The target was a galectin from Mizuhopecten yessoensis.

Target sequence: MPIPGDMTAGRIVTISGTPRTGCKRFTINLECVKTAIKDIAFHIDVRMQRLGHSHQVIRNSCIRGRWGDEEKHVPYFPFQANASFDITILSEHDMFKVAVNNQHFTEFYHRMLKLDRINVINISGDVQLTKISFQ

Starting nanobody, numbered sequentially along the chain rather than by an antibody scheme: QVQLQESGGGLVQAGGSLRLSCAASGTSLRDYIPGWYRQAPGKEREFVATINAEGDTLYADSVKGRFTISRDNAKNTVYLQMNSLKPEDTAVYYCAVRPASSGRKLYWGQGTQVTVSS

Backbone model:
């Protein structure tokens, strides 16, 4: 969906939703989409616990077709199937700050620096969305 | 291991210019995103400017149009050209680098004092 405006410093996106029963994965992307080119400035990949694997929240970027290094460290795992969440993404000059349920979660230093070109939020996977708001 | 050496700070009158340099050793800056930060007395350290390997730049609003960040990968050095300096630009300026693909590990220089007199 289009972002009204952009993601320059001071902008806030809030995503409210609930992972469905049996959810294995959902993703949130902040994207720079123009013509035939799509860059993912900020990729959040929530992986619920499954057979043989721990739950993870993987952050990355995909710029000019190249994925960067995954950032996997999390202070806690805040998502549960059938439990509602609020994800807040604050853009600062040098990083995105992410909170979940009004508690600081992680930081992601900007890799794609043209923040004024971030124009799409894309949310996919086994999640029921209730609200996406922009400030 | 990355080591950073800043230089170019000093005392300058308002309206003047300074050029800060940050020489890196122990690795190549090609794999890093360098930036400049500053800390005025009694204030939190704040972002000033950053530049990626493609040459894209990002500036704090307070310095946009007056400061220019650049890099010279052959010299393993990052620069900050500061023009039209104001007394509120007085601070210790820090060079920092982070791996281009990782946002949580910053390597910091020791800082260089910039003082802008009115």
């Amino acid at each position: 969906m289009p972002i009204p405006g952009d993601m320059t410093a001071g902008r806030i996106v809030t995503i409210s939703g609930t992972p469905r029963t049996g959810c294995k994965r959902f993703t949130i992307n902040l994207e720079c989409v123009k013509t035939a080119i799509k860059d993912i400035a900020f990729h959040i990949d929530v992986r619920m616990q499954r057979l043989g694997h721990s739950h993870q929240v993987i952050r990355n970027s995909c710029i000019r077709g190249r994925w960067g290094d995954e950032e996997k460290h999390v202070p806690y795992f805040p998502f549960q199937a059938n439990a509602s969440f609020d994800i807040t993404i604050l853009s600062e000059h040098d990083m995105f700050k992410v909170a979940v349920n009004n508690q600081h979660f992680t930081e992601f230093y900007h890799r794609m620096l043209k923040l004024d070109r971030i124009n799409v939020i894309n949310i996919s996977g086994d999640v029921q969305l209730t609200k996406i708001s922009f400030q | 291991q990355v080591q950073l050496q800043e230089s170019g700070g000093g005392l300058v009158q308002a309206g003047g210019s300074l050029r800060l340099s940050c020489a890196a050793s122990g690795t190549s800056l090609r794999d890093y995103i360098p930036g400049w930060y500053r800390q005025a007395p009694g204030k939190e350290r704040e972002f000033v400017a950053t530049i990626n390997a493609e040459g894209d730049t990002l500036y704090a609003d307070s310095v946009k149009g007056r400061f220019t960040i650049s890099r010279d990968n052959a010299k393993n050095t990052v620069y900050l050209q500061m023009n039209s300096l104001k007394p509120e630009d007085t601070a210790v300026y820090y060079c920092a680098v982070r791996p281009a693909s990782s946002g949580r590990k910053l390597y910091w220089g020791q800082g260089t004092q910039v003082t802008v007199s009115s």

All structures and binding changes described here were predicted by computation, and none was confirmed by measurement.

The first mutant, bearing Thr50 to Tyr and Asn52 to Thr in CDR2 and Leu106 to Ile in CDR3, was predicted to engage the target far less tightly than the starting design. In that design, binder residues Thr50 and Asn52 both rested against the target's Leu113, and Leu106 lay against the target's Tyr109. The mutant could not be placed on the target with confidence, so its contacts could not be read, and no single swap could be blamed. The starting design remained the template, meaning the best design so far and the one on which the next mutant was built.

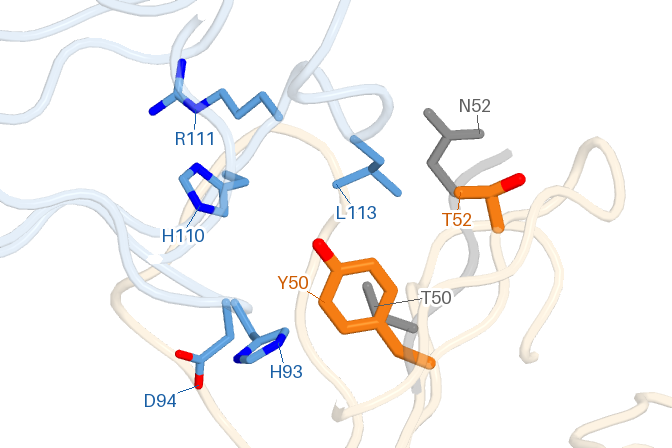
Thr50 to Tyr and Asn52 to Thr near target His93, Asp94, His110, Arg111 and Leu113, with old side chains gray, new ones orange and target residues blue. Here and below, any dashes link polar atoms that lie close in one sampled model; only those that persist from model to model count as bonds in the text.

The computed guess for Ile33 to Asn, in CDR1, was that it weakened binding. The isoleucine had only grazed the target's His110 and Arg111, and the asparagine made no consistent contact. A polar amide may have been a poor substitute for a hydrocarbon side chain at the edge of the interface, although so faint a contact was thin evidence. The template kept Ile33.

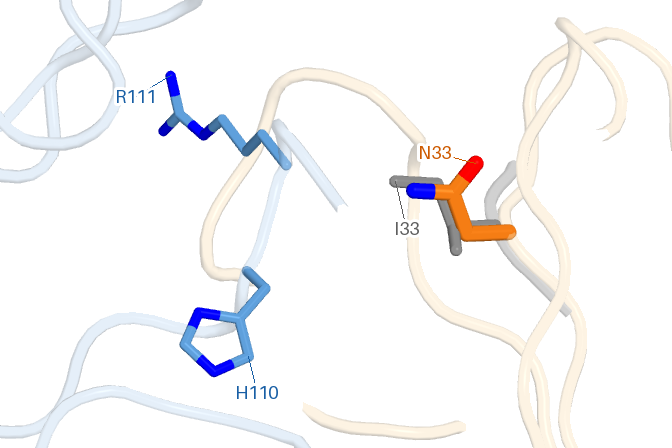
Ile33 to Asn beside target His110 and Arg111.

Under Gly103 to Ile, in CDR3, predicted affinity went down. The glycine had brushed the target's Glu71 and Tyr109, while the much larger isoleucine brushed only Glu71. Glycine allows backbone angles that a branched residue resists, so the swap may have strained the loop without adding useful packing. It was dropped.

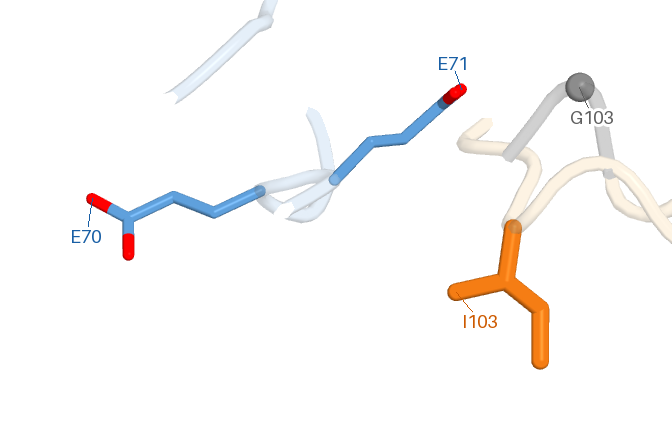
Gly103 to Ile near target Glu70 and Glu71, with the old binder laid onto the new pose.

For binding to the target, Leu106 to Phe was predicted to be beneficial. Both residues sat against the target's Tyr109, but a flat aromatic ring plausibly made a better partner for that tyrosine. Nearby, the binder's Arg104 gained salt bridges to target Glu71 and Glu107 and a hydrogen bond to the Glu107 backbone. Hydrogen bonds from binder Tyr37 to target Asp94 and from binder Ser101 to target Asp69 were lost. The benefit could therefore have come from the ring itself or from the loop settling differently. This mutant became the template.

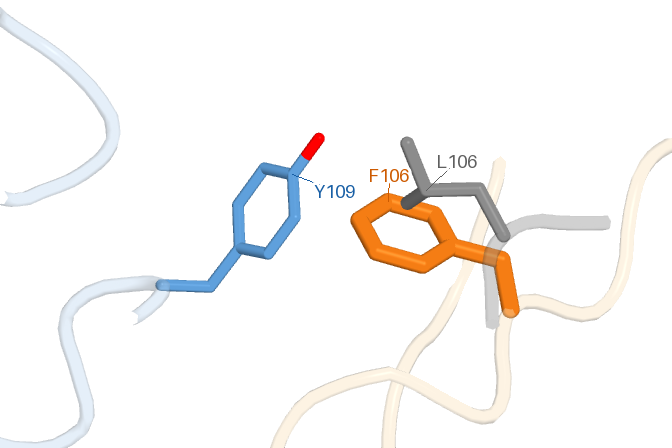
Leu106 to Phe beside target Tyr109.

With Ile33 to Val, modelled binding weakened. In the new template, Ile33 packed against the target's Arg111, whereas valine, shorter by one carbon, had no lasting contact with the target. The binder's Arg104 also lost its salt bridge to target Glu71 and its bond to the Glu107 backbone, and the backbone of binder Tyr59 let go of target His93. Since valine is also hydrophobic, the result suggested that reach mattered here as well as chemistry. Ile33 stayed.

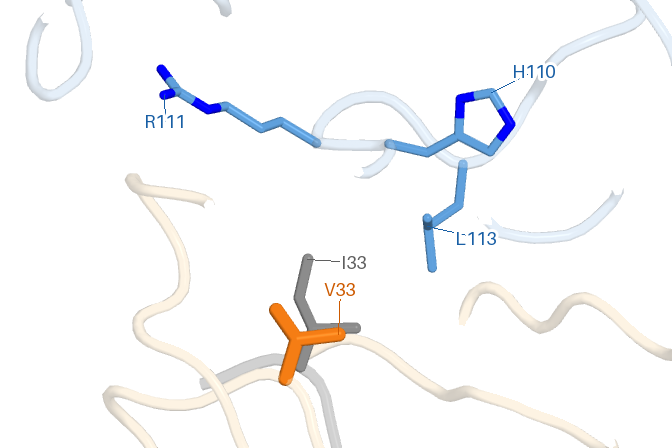
Ile33 to Val near target His110, Arg111 and Leu113.

Predicted binding by the Ser101 to Thr mutant resembled that of the template. Either residue at this CDR3 position used its backbone to hydrogen bond with the target's Arg111 and with the backbone of the target's Asp69. Main-chain bonds can survive a modest change of side chain, which probably explained why the extra methyl group mattered so little. The swap was not adopted.

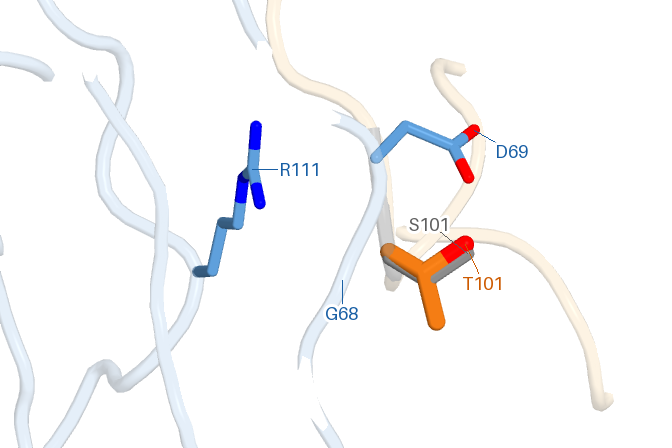
Ser101 to Thr near target Gly68, Asp69 and Arg111.

The binder bearing Thr50 to Tyr alone was expected to engage the target about as tightly as the template did. Threonine had leaned on the target's Leu113, and tyrosine kept that contact while extending to target Asp94. The binder's Tyr37, in the framework, also recovered its hydrogen bond to Asp94. There was evidently room for a ring, but the added contacts brought no net gain. This made Tyr50 a less likely sole cause of the first mutant's poor showing, though the templates differed. Thr50 was retained.

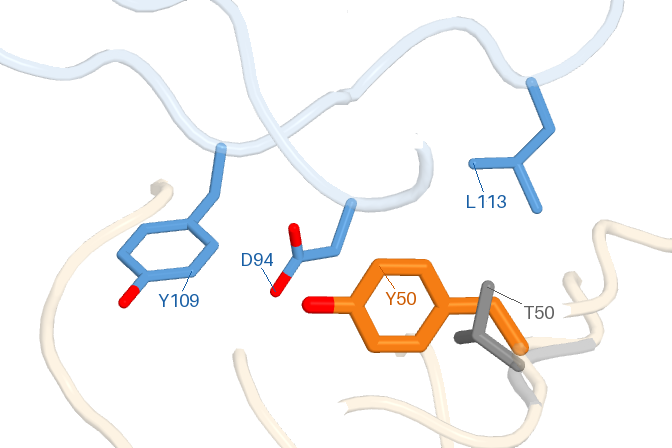
Thr50 to Tyr near target Asp94, Tyr109 and Leu113.

The calculations suggested that Leu58 to Ile, in CDR2, strengthened binding. Leucine had nestled against the target's Leu113 and Leu115, and isoleucine kept both while also meeting target His93. The two side chains have the same atoms and differ in where they branch, so the gain probably reflected a better fit to this largely hydrophobic patch. Ile58 joined Phe106 in the template.

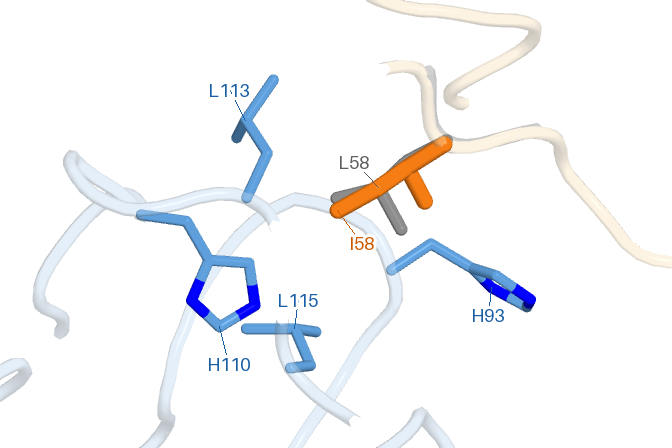
Leu58 to Ile among target His93, His110, Leu113 and Leu115.

Under the combined swaps Asn52 to Leu, Ile58 to Ser and Ser102 to Glu, computed affinity fell sharply. Leu52 met the target's Leu113 just as asparagine had. Ser58 still touched Leu113 and hydrogen bonded to the backbone of target His93, but gave up isoleucine's packing on His93 and Leu115. In CDR3, Ser102 had rested on target Asp69, while Glu102 merely skimmed target Glu71, and the neighbouring Ser101 traded its backbone bond with Asp69 for simple packing. Stripping hydrocarbon from the leucine patch and bringing a negative charge toward an acidic loop were both plausible costs, but they could not be separated. None of the swaps was kept.

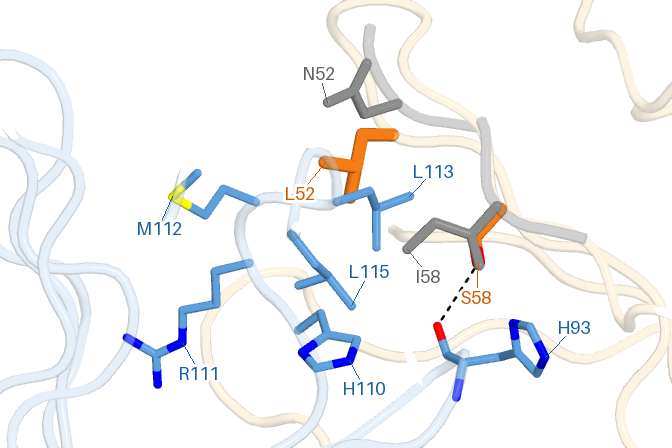
Ile58 to Ser and Asn52 to Leu near target His93, His110, Arg111, Met112, Leu113 and Leu115.

For modelled binding, Gly103 to Met was detrimental. In this template, the glycine backbone hydrogen bonded to the target's Glu71. Methionine replaced that bond with packing on Glu71 and target Tyr109, while the adjacent binder Arg104 lost its salt bridges to target Glu71 and Glu107 and its bond to the Glu107 backbone. Gains elsewhere, binder Tyr37 bonding to target Asp94 and binder Asp56 touching target Leu113, did not compensate. Both a branched and a flexible side chain had now fared worse than glycine, which hinted that the loop's shape depended on having no bulk here. Gly103 remained.

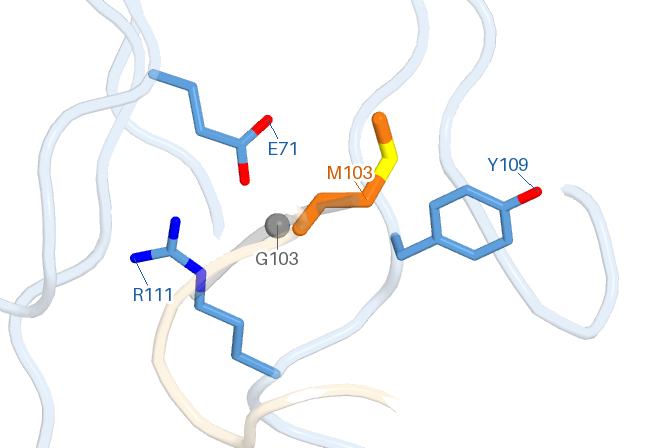
Gly103 to Met near target Glu71, Tyr109 and Arg111.

With Asn52 to Ile, Gly103 to Gln and Arg104 to Leu together, predicted binding weakened greatly. In the template, Asn52 touched the target's Leu113 and Gly103 bonded to the target's Glu71. Arg104 paired with target Glu71 and Glu107 and hydrogen bonded to target Thr106 and the Glu107 backbone, though it also lay close to the like-charged target Arg59. No reliable arrangement emerged for the mutant complex. Losing the glycine was a reasonable suspect given the earlier single swaps, but the other changes could have contributed. The template stood.

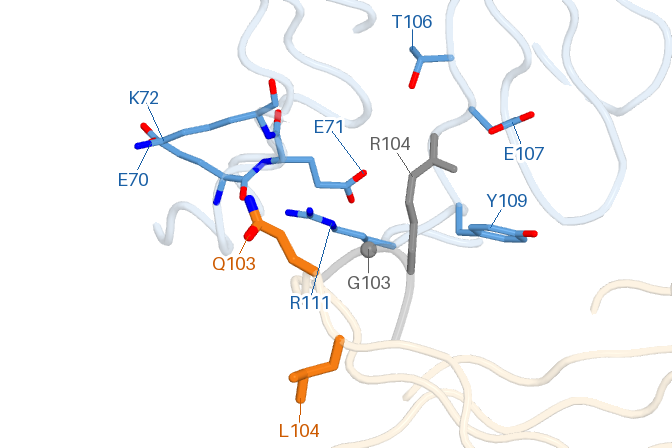
Arg104 to Leu and Gly103 to Gln, with the mutant laid onto the earlier design's pose, near target Glu70, Glu71, Lys72, Thr106, Glu107, Tyr109 and Arg111.

When Ile33 to Asn was tried on the current template, the mutant's predicted binding trailed far behind. Old and new residues alike made only glancing contact with the target's His110 and Arg111, so the local contacts did not explain the size of the drop. Elsewhere, salt bridges from binder Glu54 to target Arg64 and from binder Arg104 to target Glu71 disappeared, while binder Tyr37 regained its bond to target Asp94. Ile33 may have helped position the surrounding loops, and it was kept.

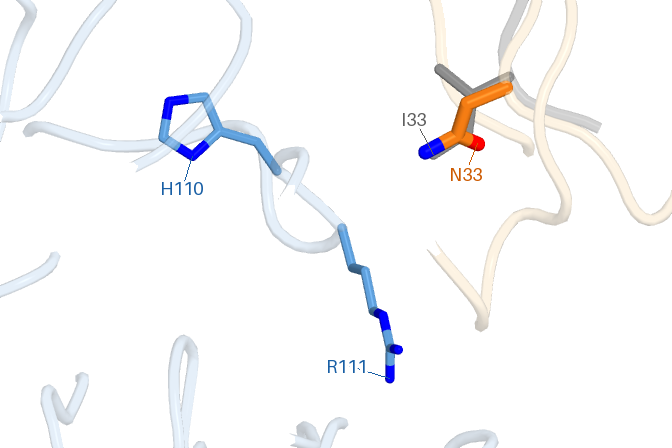
Ile33 to Asn next to target His110 and Arg111.

The binder bearing Ser101 to Thr, now alongside Ile58, was computed to engage the target about as tightly as the template did. The backbone bonds to target Asp69 and Arg111 persisted. Threonine added a further hydrogen bond to Asp69, and the binder's Ile33 settled against Arg111, yet neither produced a clear advantage. An exposed hydrogen bond often just replaces one made with water, which may have been the case here. Ser101 stayed.

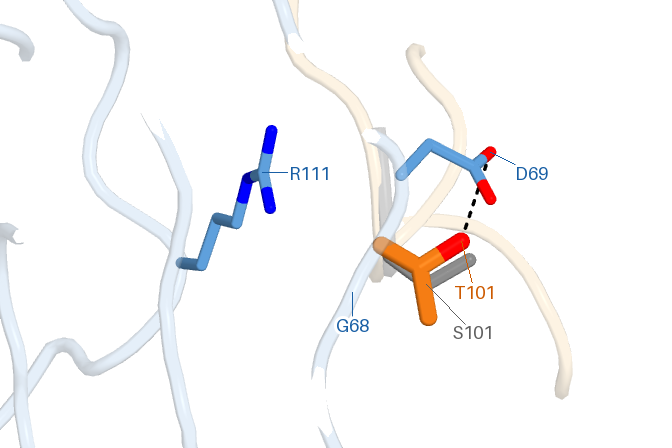
Ser101 to Thr beside target Gly68, Asp69 and Arg111.

The prediction for Ile33 to Leu, Asp56 to Trp and Arg104 to His was that together they weakened binding severely. Leu33 packed on the target's Leu113, where isoleucine had grazed target His110 and Arg111. Trp56, in CDR2, still lay against target Lys114 but could not form the aspartate's salt bridge with it. His104 rested on target Glu71 without the arginine's salt bridges and hydrogen bonds. Losing charge pairs on separate parts of the interface might have been costly, but so might disturbing position 33, and the mutant could not tell these apart. It was set aside.

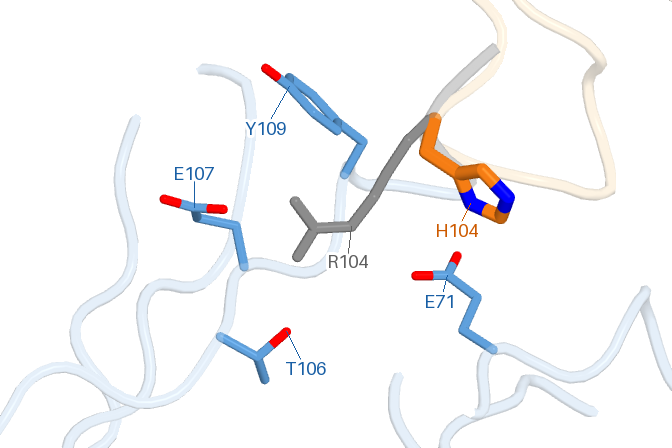
Arg104 to His near target Glu71, Thr106, Glu107 and Tyr109.

Under Pro34 to Leu, Ser102 to Ala and Arg104 to Tyr, expected affinity went up. Neither proline nor leucine at position 34, in CDR1, held a contact with the target, so any effect there was presumably indirect. Ala102 sat against target Asp69 as serine had. Tyr104 packed on target Glu71, giving up the arginine's salt bridges and hydrogen bonds but also removing a positive charge from beside target Arg59. Elsewhere, binder Ile33 packed on target Arg111 and binder Tyr37 both packed on and bonded to target Asp94, while binder Arg98 lost its packing on target Tyr109. No one swap could take the credit, but the Arg104 salt bridges were evidently dispensable in this setting. All three swaps were carried forward.

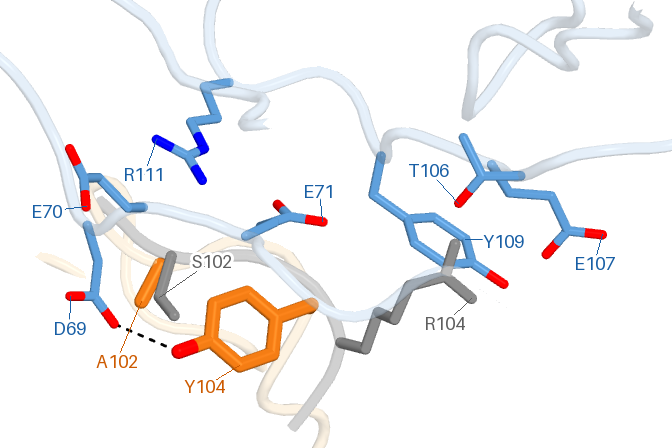
Arg104 to Tyr and Ser102 to Ala near target Asp69, Glu70, Glu71, Thr106, Glu107, Tyr109 and Arg111.

That mutant was the best design overall, carrying Pro34 to Leu, Leu58 to Ile, Ser102 to Ala, Arg104 to Tyr and Leu106 to Phe. Its interface was modelled with confidence, and it was predicted to bind far better than the starting nanobody.

Final sequence: QVQLQESGGGLVQAGGSLRLSCAASGTSLRDYILGWYRQAPGKEREFVATINAEGDTIYADSVKGRFTISRDNAKNTVYLQMNSLKPEDTAVYYCAVRPASAGYKFYWGQGTQVTVSS

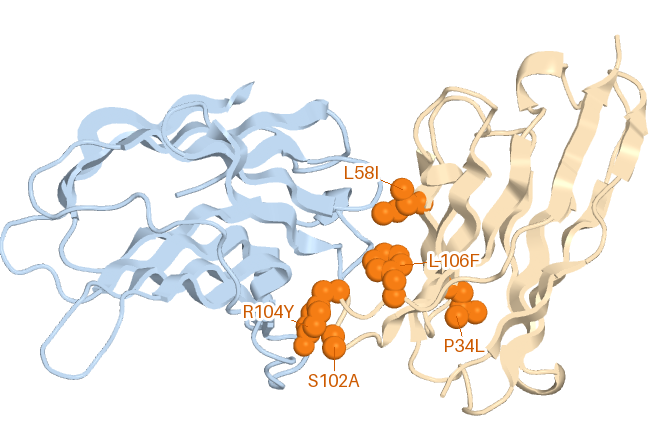
The whole final complex, with the target pale blue, the binder pale orange and the side chains that differ from the start shown as orange spheres.

The predictions favored well-shaped hydrophobic side chains at the main packing sites. The clearest evidence, from single swaps, was for an aromatic ring at binder position 106 against target Tyr109, and for isoleucine at binder position 58 against target His93, Leu113 and Leu115. Isoleucine was also preferred at binder position 33, near target Arg111. Binder Thr50 and Asn52 covered target Leu113, with position 50 also tolerating tyrosine, and the framework residues Tyr37 and Phe47 covered target Asp94 and, in Phe47's case, His93.

Around that packing, the best model matched charges: binder Glu54 with target Arg64, binder Asp56 with target Lys114, and binder Lys105 with target Asp69. None of these pairs was tested by a single swap. Along the target's acidic loop at Asp69 to Glu71, the predictions favored serine or threonine at binder position 101 with its backbone bonds intact, and glycine at 103. Alanine at 102 and tyrosine at 104 suited the best design, though only as part of a combination.

The predictions argued against a shorter or polar residue at binder position 33 and against bulk at 103. With less certainty, since these changes came in groups, they also discouraged serine at 58, an acid at 102 and removal of the acid at 56.